Student: Which surface of the target does this antibody Fv cover?

Tutor: It covers an arginine-rich patch of loops and a neighbouring helical stretch on Protein yippee-like, from Petrosaviidae. Every structure and effect on binding here is computed, not measured.

Student: The target's sequence is: MGLLFLERLEGEGVFRCRRCRVDAASKDAIISRDFYGRSGRAYLFDHVVNICLGPNEDRYLVTGLHTVNDIYCSCCQQILGWRYEKAYEQSQKYKEGKYILERARMVKDG

The starting antibody is: VH: EVQLVQSGAEVKKPGESLKISCKGSGYTFTDYDMSWVRQMPGKGLEWMGFIYTSTGDANYAPSFQGQVTISADKSISTAYLQWSSLKASDTAMYYCARNDDESGYNTMDSWGQGTLVTVSS VL: DIQMTQSPSSLSASVGDRVTITCRASQSIDDGLAWYQQKPGKAPKLLIYAADSLQSGVPSRFSGSGSGTDFTLTISSLQPEDFATYYCQQGLMMPWTFGQGTKVEIK

This is the structural model for those sequences.
Amino acid sequence: MGLLFLERLEGEGVFRCRRCRVDAASKDAIISRDFYGRSGRAYLFDHVVNICLGPNEDRYLVTGLHTVNDIYCSCCQQILGWRYEKAYEQSQKYKEGKYILERARMVKDG
Amino acid sequence: EVQLVQSGAEVKKPGESLKISCKGSGYTFTDYDMSWVRQMPGKGLEWMGFIYTSTGDANYAPSFQGQVTISADKSISTAYLQWSSLKASDTAMYYCARNDDESGYNTMDSWGQGTLVTVSS
Amino acid sequence: DIQMTQSPSSLSASVGDRVTITCRASQSIDDGLAWYQQKPGKAPKLLIYAADSLQSGVPSRFSGSGSGTDFTLTISSLQPEDFATYYCQQGLMMPWTFGQGTKVEIK
């Protein structure tokens, strides 16, 4: 796929792809800092930019069955995290449509 | 200033239980995760696992999974490493270390003084 | 797991020497490498994080370089207090893994 127009995030506190430095998420979009993945701590965001999604996959997590998509940087294709497509447990539905970016895959502005 | 103060040296026999502690001060305990690192006599450093201090969830290196329990009490800013049944091969120095994630990588930027655990018959 | 291999395992050097220690990762870790110094009977001390960033309070004679799989710690002019064991550590993928260590001894 060709390169798309890259979105720019305004304000203080922008997280960027570690490898190519394209904008990925604002600190203002953080829902929670209390997630983790293979690279350690990860943040849950309600909005991210400049990403591509991988295919839907069903995964059994400690919190129950989820359908997720891996997240890739649209510029350099580096894996950044995953998106929750569907949560089957009612208590987990707040995650649906939300994005996890792994802290080790991002750089902070500033 | 950041300080990690560990409980004192222990001399134990095989089969005994043990819980050692690491108290953090000079920072907000739940803002930083805490690792435990083993160093066997004359050997290098081995990451054993860590605890997400904000949630209490622990993660273990594969060789330590099921061998130890990592926990914390955030009300007293203290992390713990615990064995239910010690073996002679558990003789080692044990360090707690604070994980810094400012760079985004899991670097151990502050270390406790270590707790020597000796297990012998 | 990502294995970290240091070279050499030990070296002898004189005060004033330039010392270079290398660390190789079994797969790319980007710049997610840290260097620690450990003196006998003491806890490790962080020197370098993110491959080339100097930790606060660490003398400028210490420097780090590299990315991907190959990394170097350099001490530009060895001082008496620098005789110690040095460890690299990757912090990108759990489990966090250390190299086996490099002992720097007085010649």

How are the residues numbered?

Tutor: Sequentially along each chain, not by an antibody scheme. Antibody residues are marked heavy-chain or light-chain, and the others are the target's. Each mutant is compared with the parent sequence, the best design so far.

Student: Heavy-chain G104, in CDR-H3, grazes target R18, R103 and A104, while light-chain M93, in CDR-L3, rests against R38. With heavy-chain G104D and light-chain M93Y, would the antibody hold on more firmly?

Tutor: No, far less firmly in the prediction. No reliable pose emerges, so there are no new contacts to interpret, and neither change can be blamed alone.

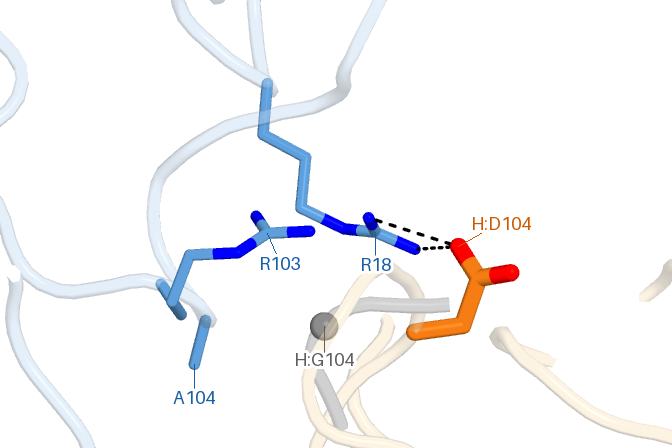
Heavy-chain G104D is shown by target R18, R103 and A104, with the old side chain gray, the new one orange and target residues blue. The close-ups each come from a single predicted structure, whose polar contacts are dashed; some don't hold up in repeat predictions, and the text doesn't count them.

Student: Heavy-chain D101, in CDR-H3, makes a backbone hydrogen bond to target R103. Does heavy-chain D101E make a better binder?

Tutor: No, it is predicted to be much the same, so the parent sequence stays. The glutamate forms a salt bridge with target R41 instead, perhaps an even trade.

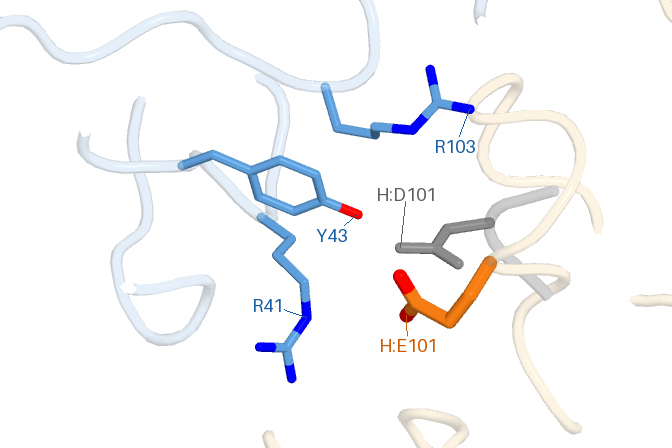
Heavy-chain D101E is shown with target R41, Y43 and R103.

Student: Light-chain G32, in CDR-L1, has no consistent contact with the target. What is expected of light-chain G32L?

Tutor: Probably improved binding, and this becomes the parent sequence. The leucine lies against target R18 and A104, although light-chain M94 loses its packing against R38. Arginine has a hydrocarbon stem beneath its charged tip, and leucine likely fills unused space beside it.

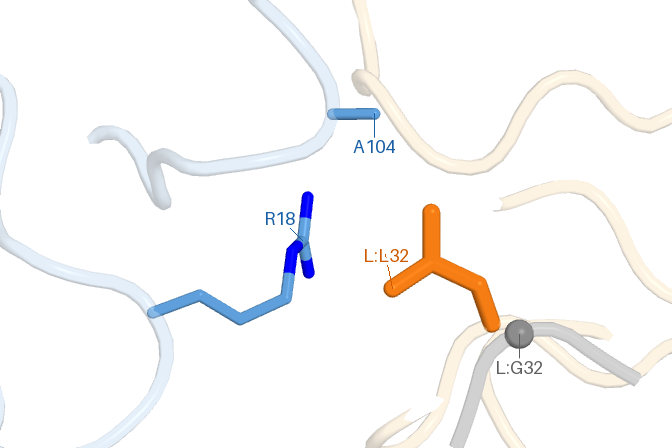
Light-chain G32L is shown with target R18 and A104.

Student: In CDR-H3, heavy-chain S103 now makes a backbone hydrogen bond to target R103, and heavy-chain N106 bonds to the backbone of S39. Does a mutant with heavy-chain S103N and N106L gain or lose affinity?

Tutor: It loses a great deal of predicted affinity. The new asparagine finds no stable partner, and the leucine only brushes target A104. Heavy-chain Y105 shifts from R18 to G40 and R41, suggesting a rearranged loop. Leucine's side chain cannot hydrogen-bond, which may matter, but either change could be responsible.

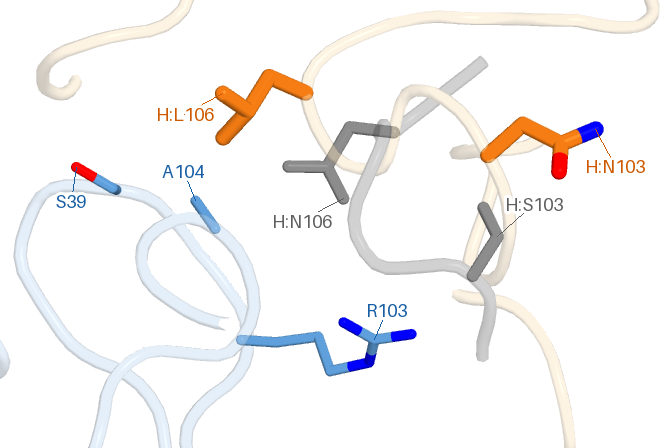
Heavy-chain S103N and N106L are shown with target S39, R103 and A104.

Student: Heavy-chain G104 has a backbone hydrogen bond to target R18 in the parent sequence. Would heavy-chain G104P give a firmer hold?

Tutor: No, the modelled hold is much weaker. Proline touches R18, but that hydrogen bond goes, as do the bond from heavy-chain E102 to R103 and the contacts of heavy-chain Y105 with R18. Proline lacks an amide hydrogen and restricts the backbone, so it probably prevents a shape that glycine allows.

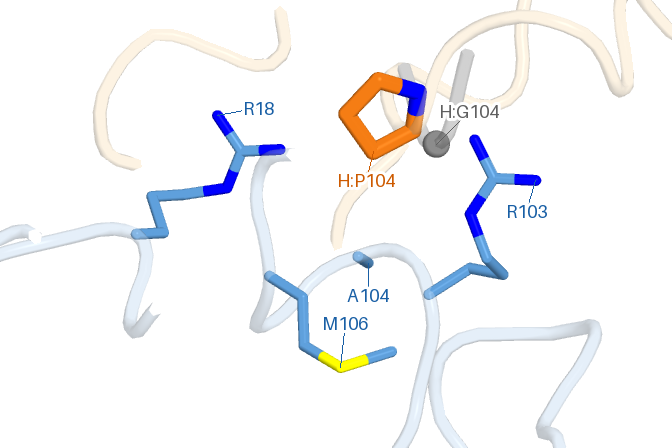
Heavy-chain G104P is shown with target R18, R103, A104 and M106.

Student: Light-chain M94, in CDR-L3, sits against target G40 and bonds backbone to backbone with R38. Does light-chain M94I improve the binder?

Tutor: No, computed binding is about the same, and the change is dropped. Isoleucine keeps both contacts, plausibly because it is also hydrophobic and the hydrogen bond uses no side-chain atoms.

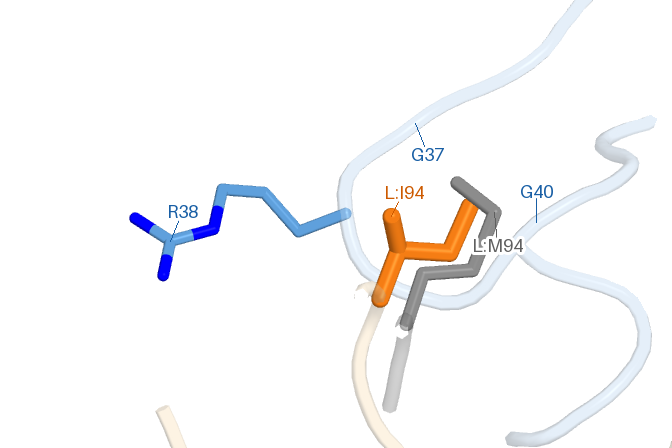
Light-chain M94I is shown with target G37, R38 and G40.

Student: Heavy-chain D57, in CDR-H2, hardly reaches target Y36, and heavy-chain G104 has its backbone bond to R18. What should we expect from heavy-chain D57L with G104Y?

Tutor: Probably diminished binding. Yet the leucine packs against Y36, and the tyrosine keeps the R18 bond, meets target F15 and R103, and hydrogen-bonds to Y43. Heavy-chain E102 loses its bond to R103, while heavy-chain D101 gains a salt bridge there. These contacts do not explain the decline.

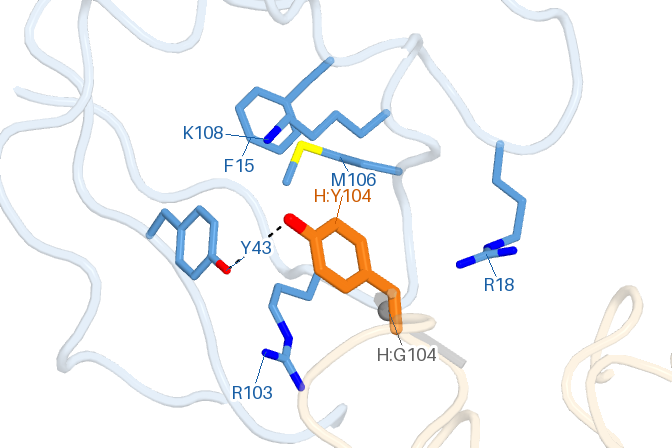
Heavy-chain G104Y is shown with target F15, R18, Y43 and R103.

Student: Heavy-chain Y52, in CDR-H2, leans on target Y36 and R41. Does heavy-chain Y52R gain or lose affinity?

Tutor: Neither, by the prediction, so it is not kept. The arginine hydrogen-bonds to the backbones of target D34 and F35 and packs against R41, but bringing two positive charges together may cancel the benefit.

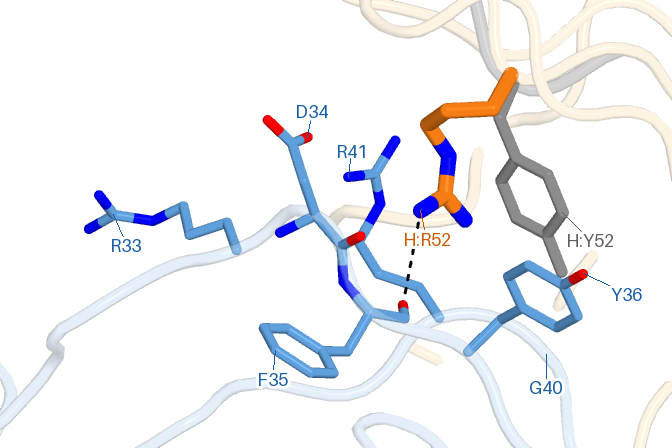
Heavy-chain Y52R is shown with target D34, F35, Y36 and R41.

Student: That tyrosine still touches Y36 and R41, then, and light-chain D31, in CDR-L1, forms a salt bridge with target R18. Would heavy-chain Y52F with light-chain D31E hold more firmly?

Tutor: Yes, more firmly as modelled, and both enter the parent sequence. The phenylalanine contacts target D34 and F35 as well as Y36 and R41. The glutamate keeps the salt bridge and also packs along R18, though heavy-chain Y105 loses its hydrogen bond there. Shedding a hydroxyl may let the ring settle, and a longer acid may fit R18 better, but the credit cannot be divided.

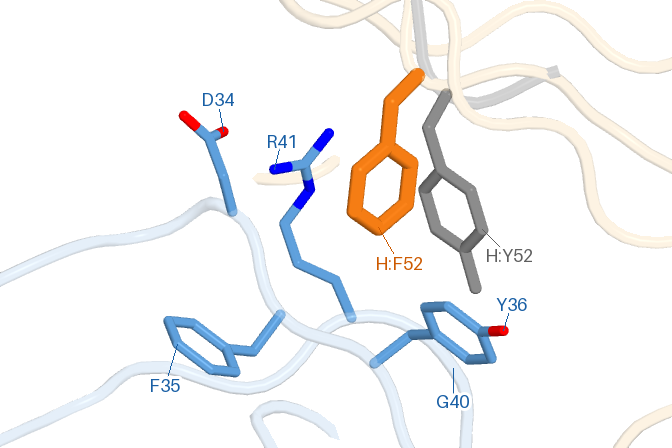
Heavy-chain Y52F is shown with target D34, F35, Y36 and R41.

Student: Heavy-chain Y105, in CDR-H3, rests on target R18. Does heavy-chain Y105M make a better binder?

Tutor: No, the prediction is essentially unchanged, and tyrosine stays. Methionine also lies against R18, suggesting that this contact does not require an aromatic ring.

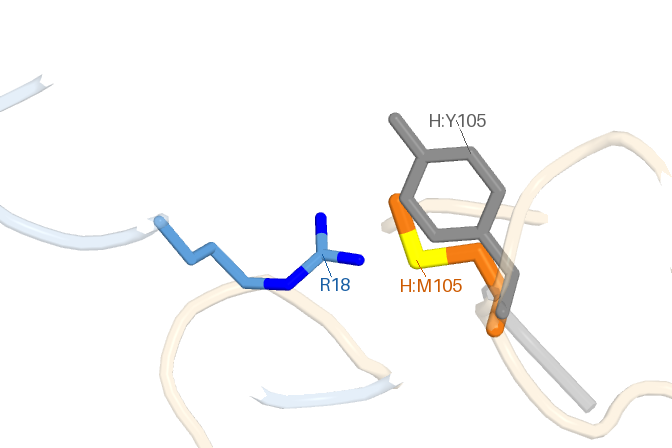
Heavy-chain Y105M is shown with target R18.

Student: Heavy-chain N106 hydrogen-bonds to the backbone of target S39. What is the expected outcome of heavy-chain N106R?

Tutor: Probably greatly diminished binding. The mutant cannot be placed with confidence, so any reason is tentative, but a long, positive side chain may fit poorly near target R41 and R103.

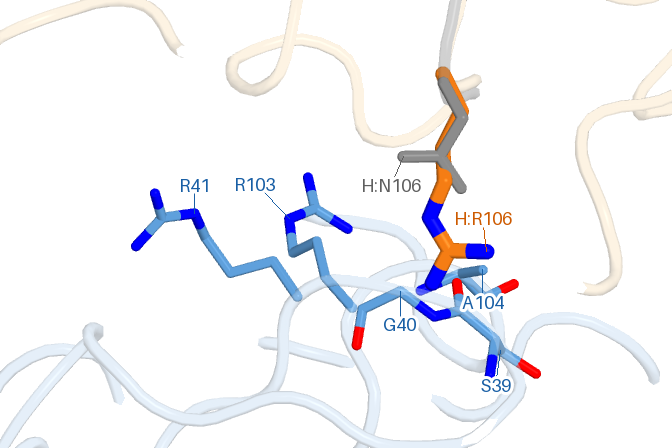
Heavy-chain N106R is laid onto the parent sequence's pose, with target S39, R41 and R103.

Student: In CDR-L3, light-chain M94 touches target R38 and G40 and keeps its backbone bond, while light-chain W96 lies against S39 and G40. Do light-chain M94D and W96E together gain or lose affinity?

Tutor: They lose heavily in the prediction, leaving no trustworthy pose. Acids might seem suited to so many arginines, but this pair removes hydrophobic bulk that probably supports the target loop. Their separate effects are unknown.

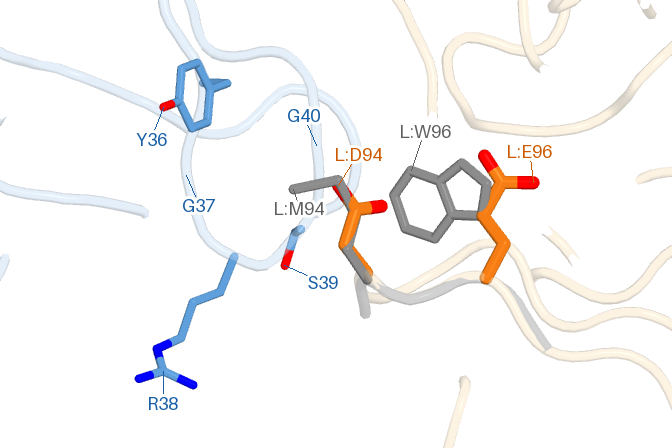
Light-chain M94D and W96E are laid onto the parent sequence's pose, with target R38, S39 and G40.

Student: Heavy-chain S103 has its backbone hydrogen bond to target R103. Would heavy-chain S103Q tighten the hold?

Tutor: No, the expected hold is about as firm as before, so serine remains. Glutamine makes a backbone bond to target R18 instead, apparently a comparable contact.

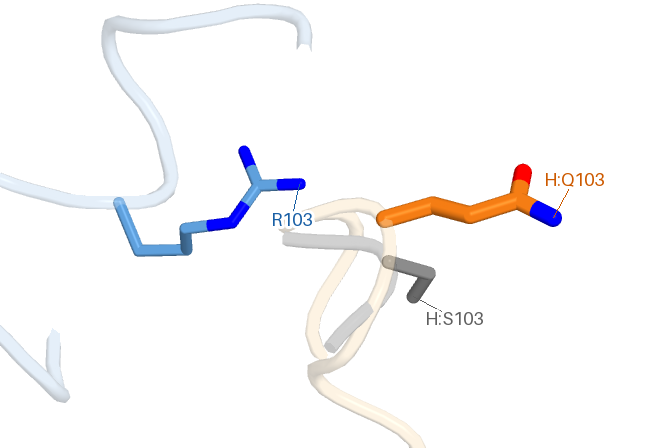
Heavy-chain S103Q is shown with target R103.

Student: Heavy-chain F52 nestles against target D34, F35, Y36 and R41. Does heavy-chain F52D make the binder better?

Tutor: No, it is computed to be about equal, and is not carried forward. Aspartate forms a salt bridge with R41 and both touches and hydrogen-bonds to Y36. That may offset the lost ring and the like charge of nearby D34.

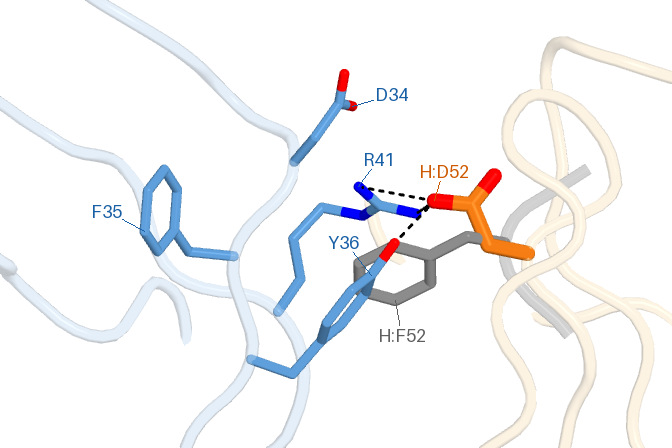
Heavy-chain F52D is shown with target D34, F35, Y36 and R41.

Student: Light-chain E31 packs along target R18 and pairs with its charge. What is expected from light-chain E31K?

Tutor: Probably weaker binding. Lysine makes no lasting contact with the target. Both aspartate and glutamate form the salt bridge here, so negative charge seems to be what suits R18.

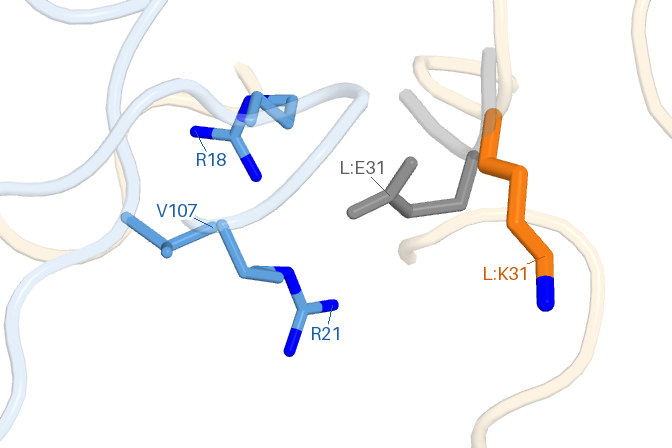
Light-chain E31K is shown with target R18, R21 and V107.

Student: Back at heavy-chain F52, with its ring against target D34, F35, Y36 and R41, does heavy-chain F52E gain or lose affinity?

Tutor: It loses predicted affinity. Glutamate keeps only the packing against Y36 and misses the R41 salt bridge that aspartate makes. Its extra length may misplace the charge, leaving too little to make up for the ring.

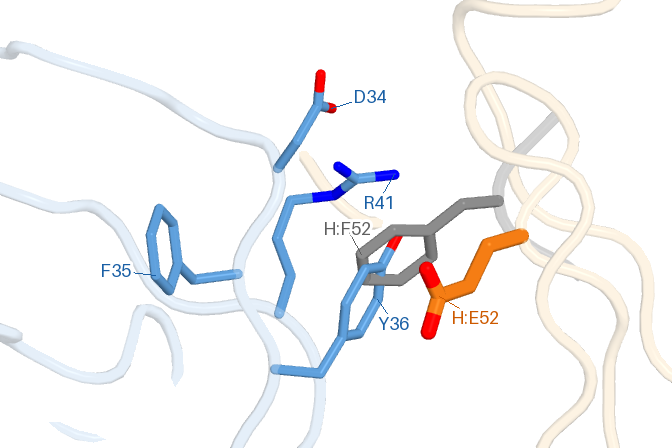
Heavy-chain F52E is shown with target D34, F35, Y36 and R41.

Student: Light-chain L92, in CDR-L3, rests against target R105 and has a backbone hydrogen bond to S39. Would light-chain L92S hold the target more firmly?

Tutor: Yes, more firmly in the prediction, and it joins the parent sequence. Serine hydrogen-bonds to R105 through both backbone and side chain, and light-chain W96 gains a bond to the backbone of S39. A small polar residue probably suits this arginine better than leucine does.

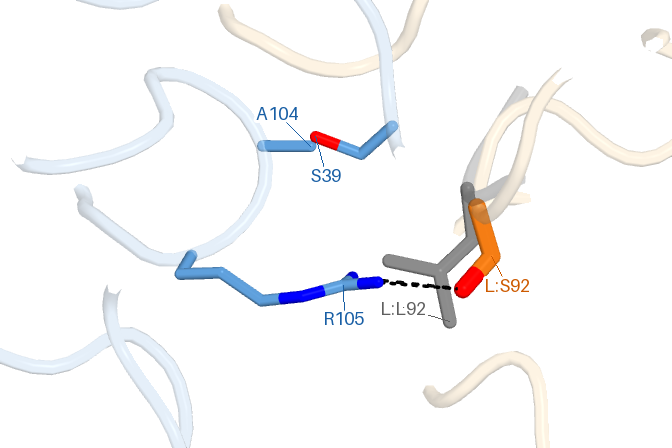
Light-chain L92S is shown with target S39, A104 and R105.

Student: Which design is best overall?

Tutor: The one carrying heavy-chain Y52F and light-chain D31E, G32L and L92S. It is predicted to bind far better than the start, with a confidently modelled interface.

Its sequence is: VH: EVQLVQSGAEVKKPGESLKISCKGSGYTFTDYDMSWVRQMPGKGLEWMGFIFTSTGDANYAPSFQGQVTISADKSISTAYLQWSSLKASDTAMYYCARNDDESGYNTMDSWGQGTLVTVSS VL: DIQMTQSPSSLSASVGDRVTITCRASQSIDELLAWYQQKPGKAPKLLIYAADSLQSGVPSRFSGSGSGTDFTLTISSLQPEDFATYYCQQGSMMPWTFGQGTKVEIK

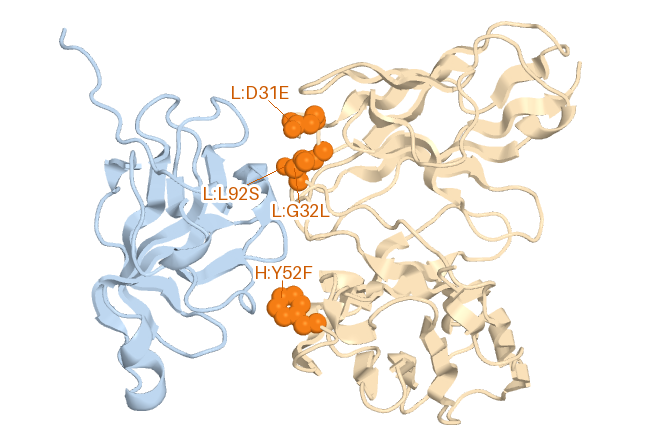
The whole final complex is shown with the target pale blue, the antibody pale orange and side chains that differ from the start as orange spheres.

Student: So what does this target want from a binder?

Tutor: The predictions favor well-placed partners for its arginines. Target R18 takes an acid at light-chain 31, leucine at light-chain 32, and tyrosine or methionine at heavy-chain 105. R105 takes hydrogen bonds from serine at light-chain 92. R19 pairs with light-chain D30, and R41 with heavy-chain D33 and D101.

Along the target loop from D34 to R41, they favor phenylalanine at heavy-chain 52, though aspartate does about as well, asparagine at heavy-chain 106, methionine or isoleucine at light-chain 94, and tryptophan at light-chain 96.

They argue against lysine at light-chain 31, glutamate at heavy-chain 52, and acids together at light-chain 94 and 96. Heavy-chain G104 and N106 look best left alone, since every mutant replacing either, singly or with another change, is predicted to bind worse.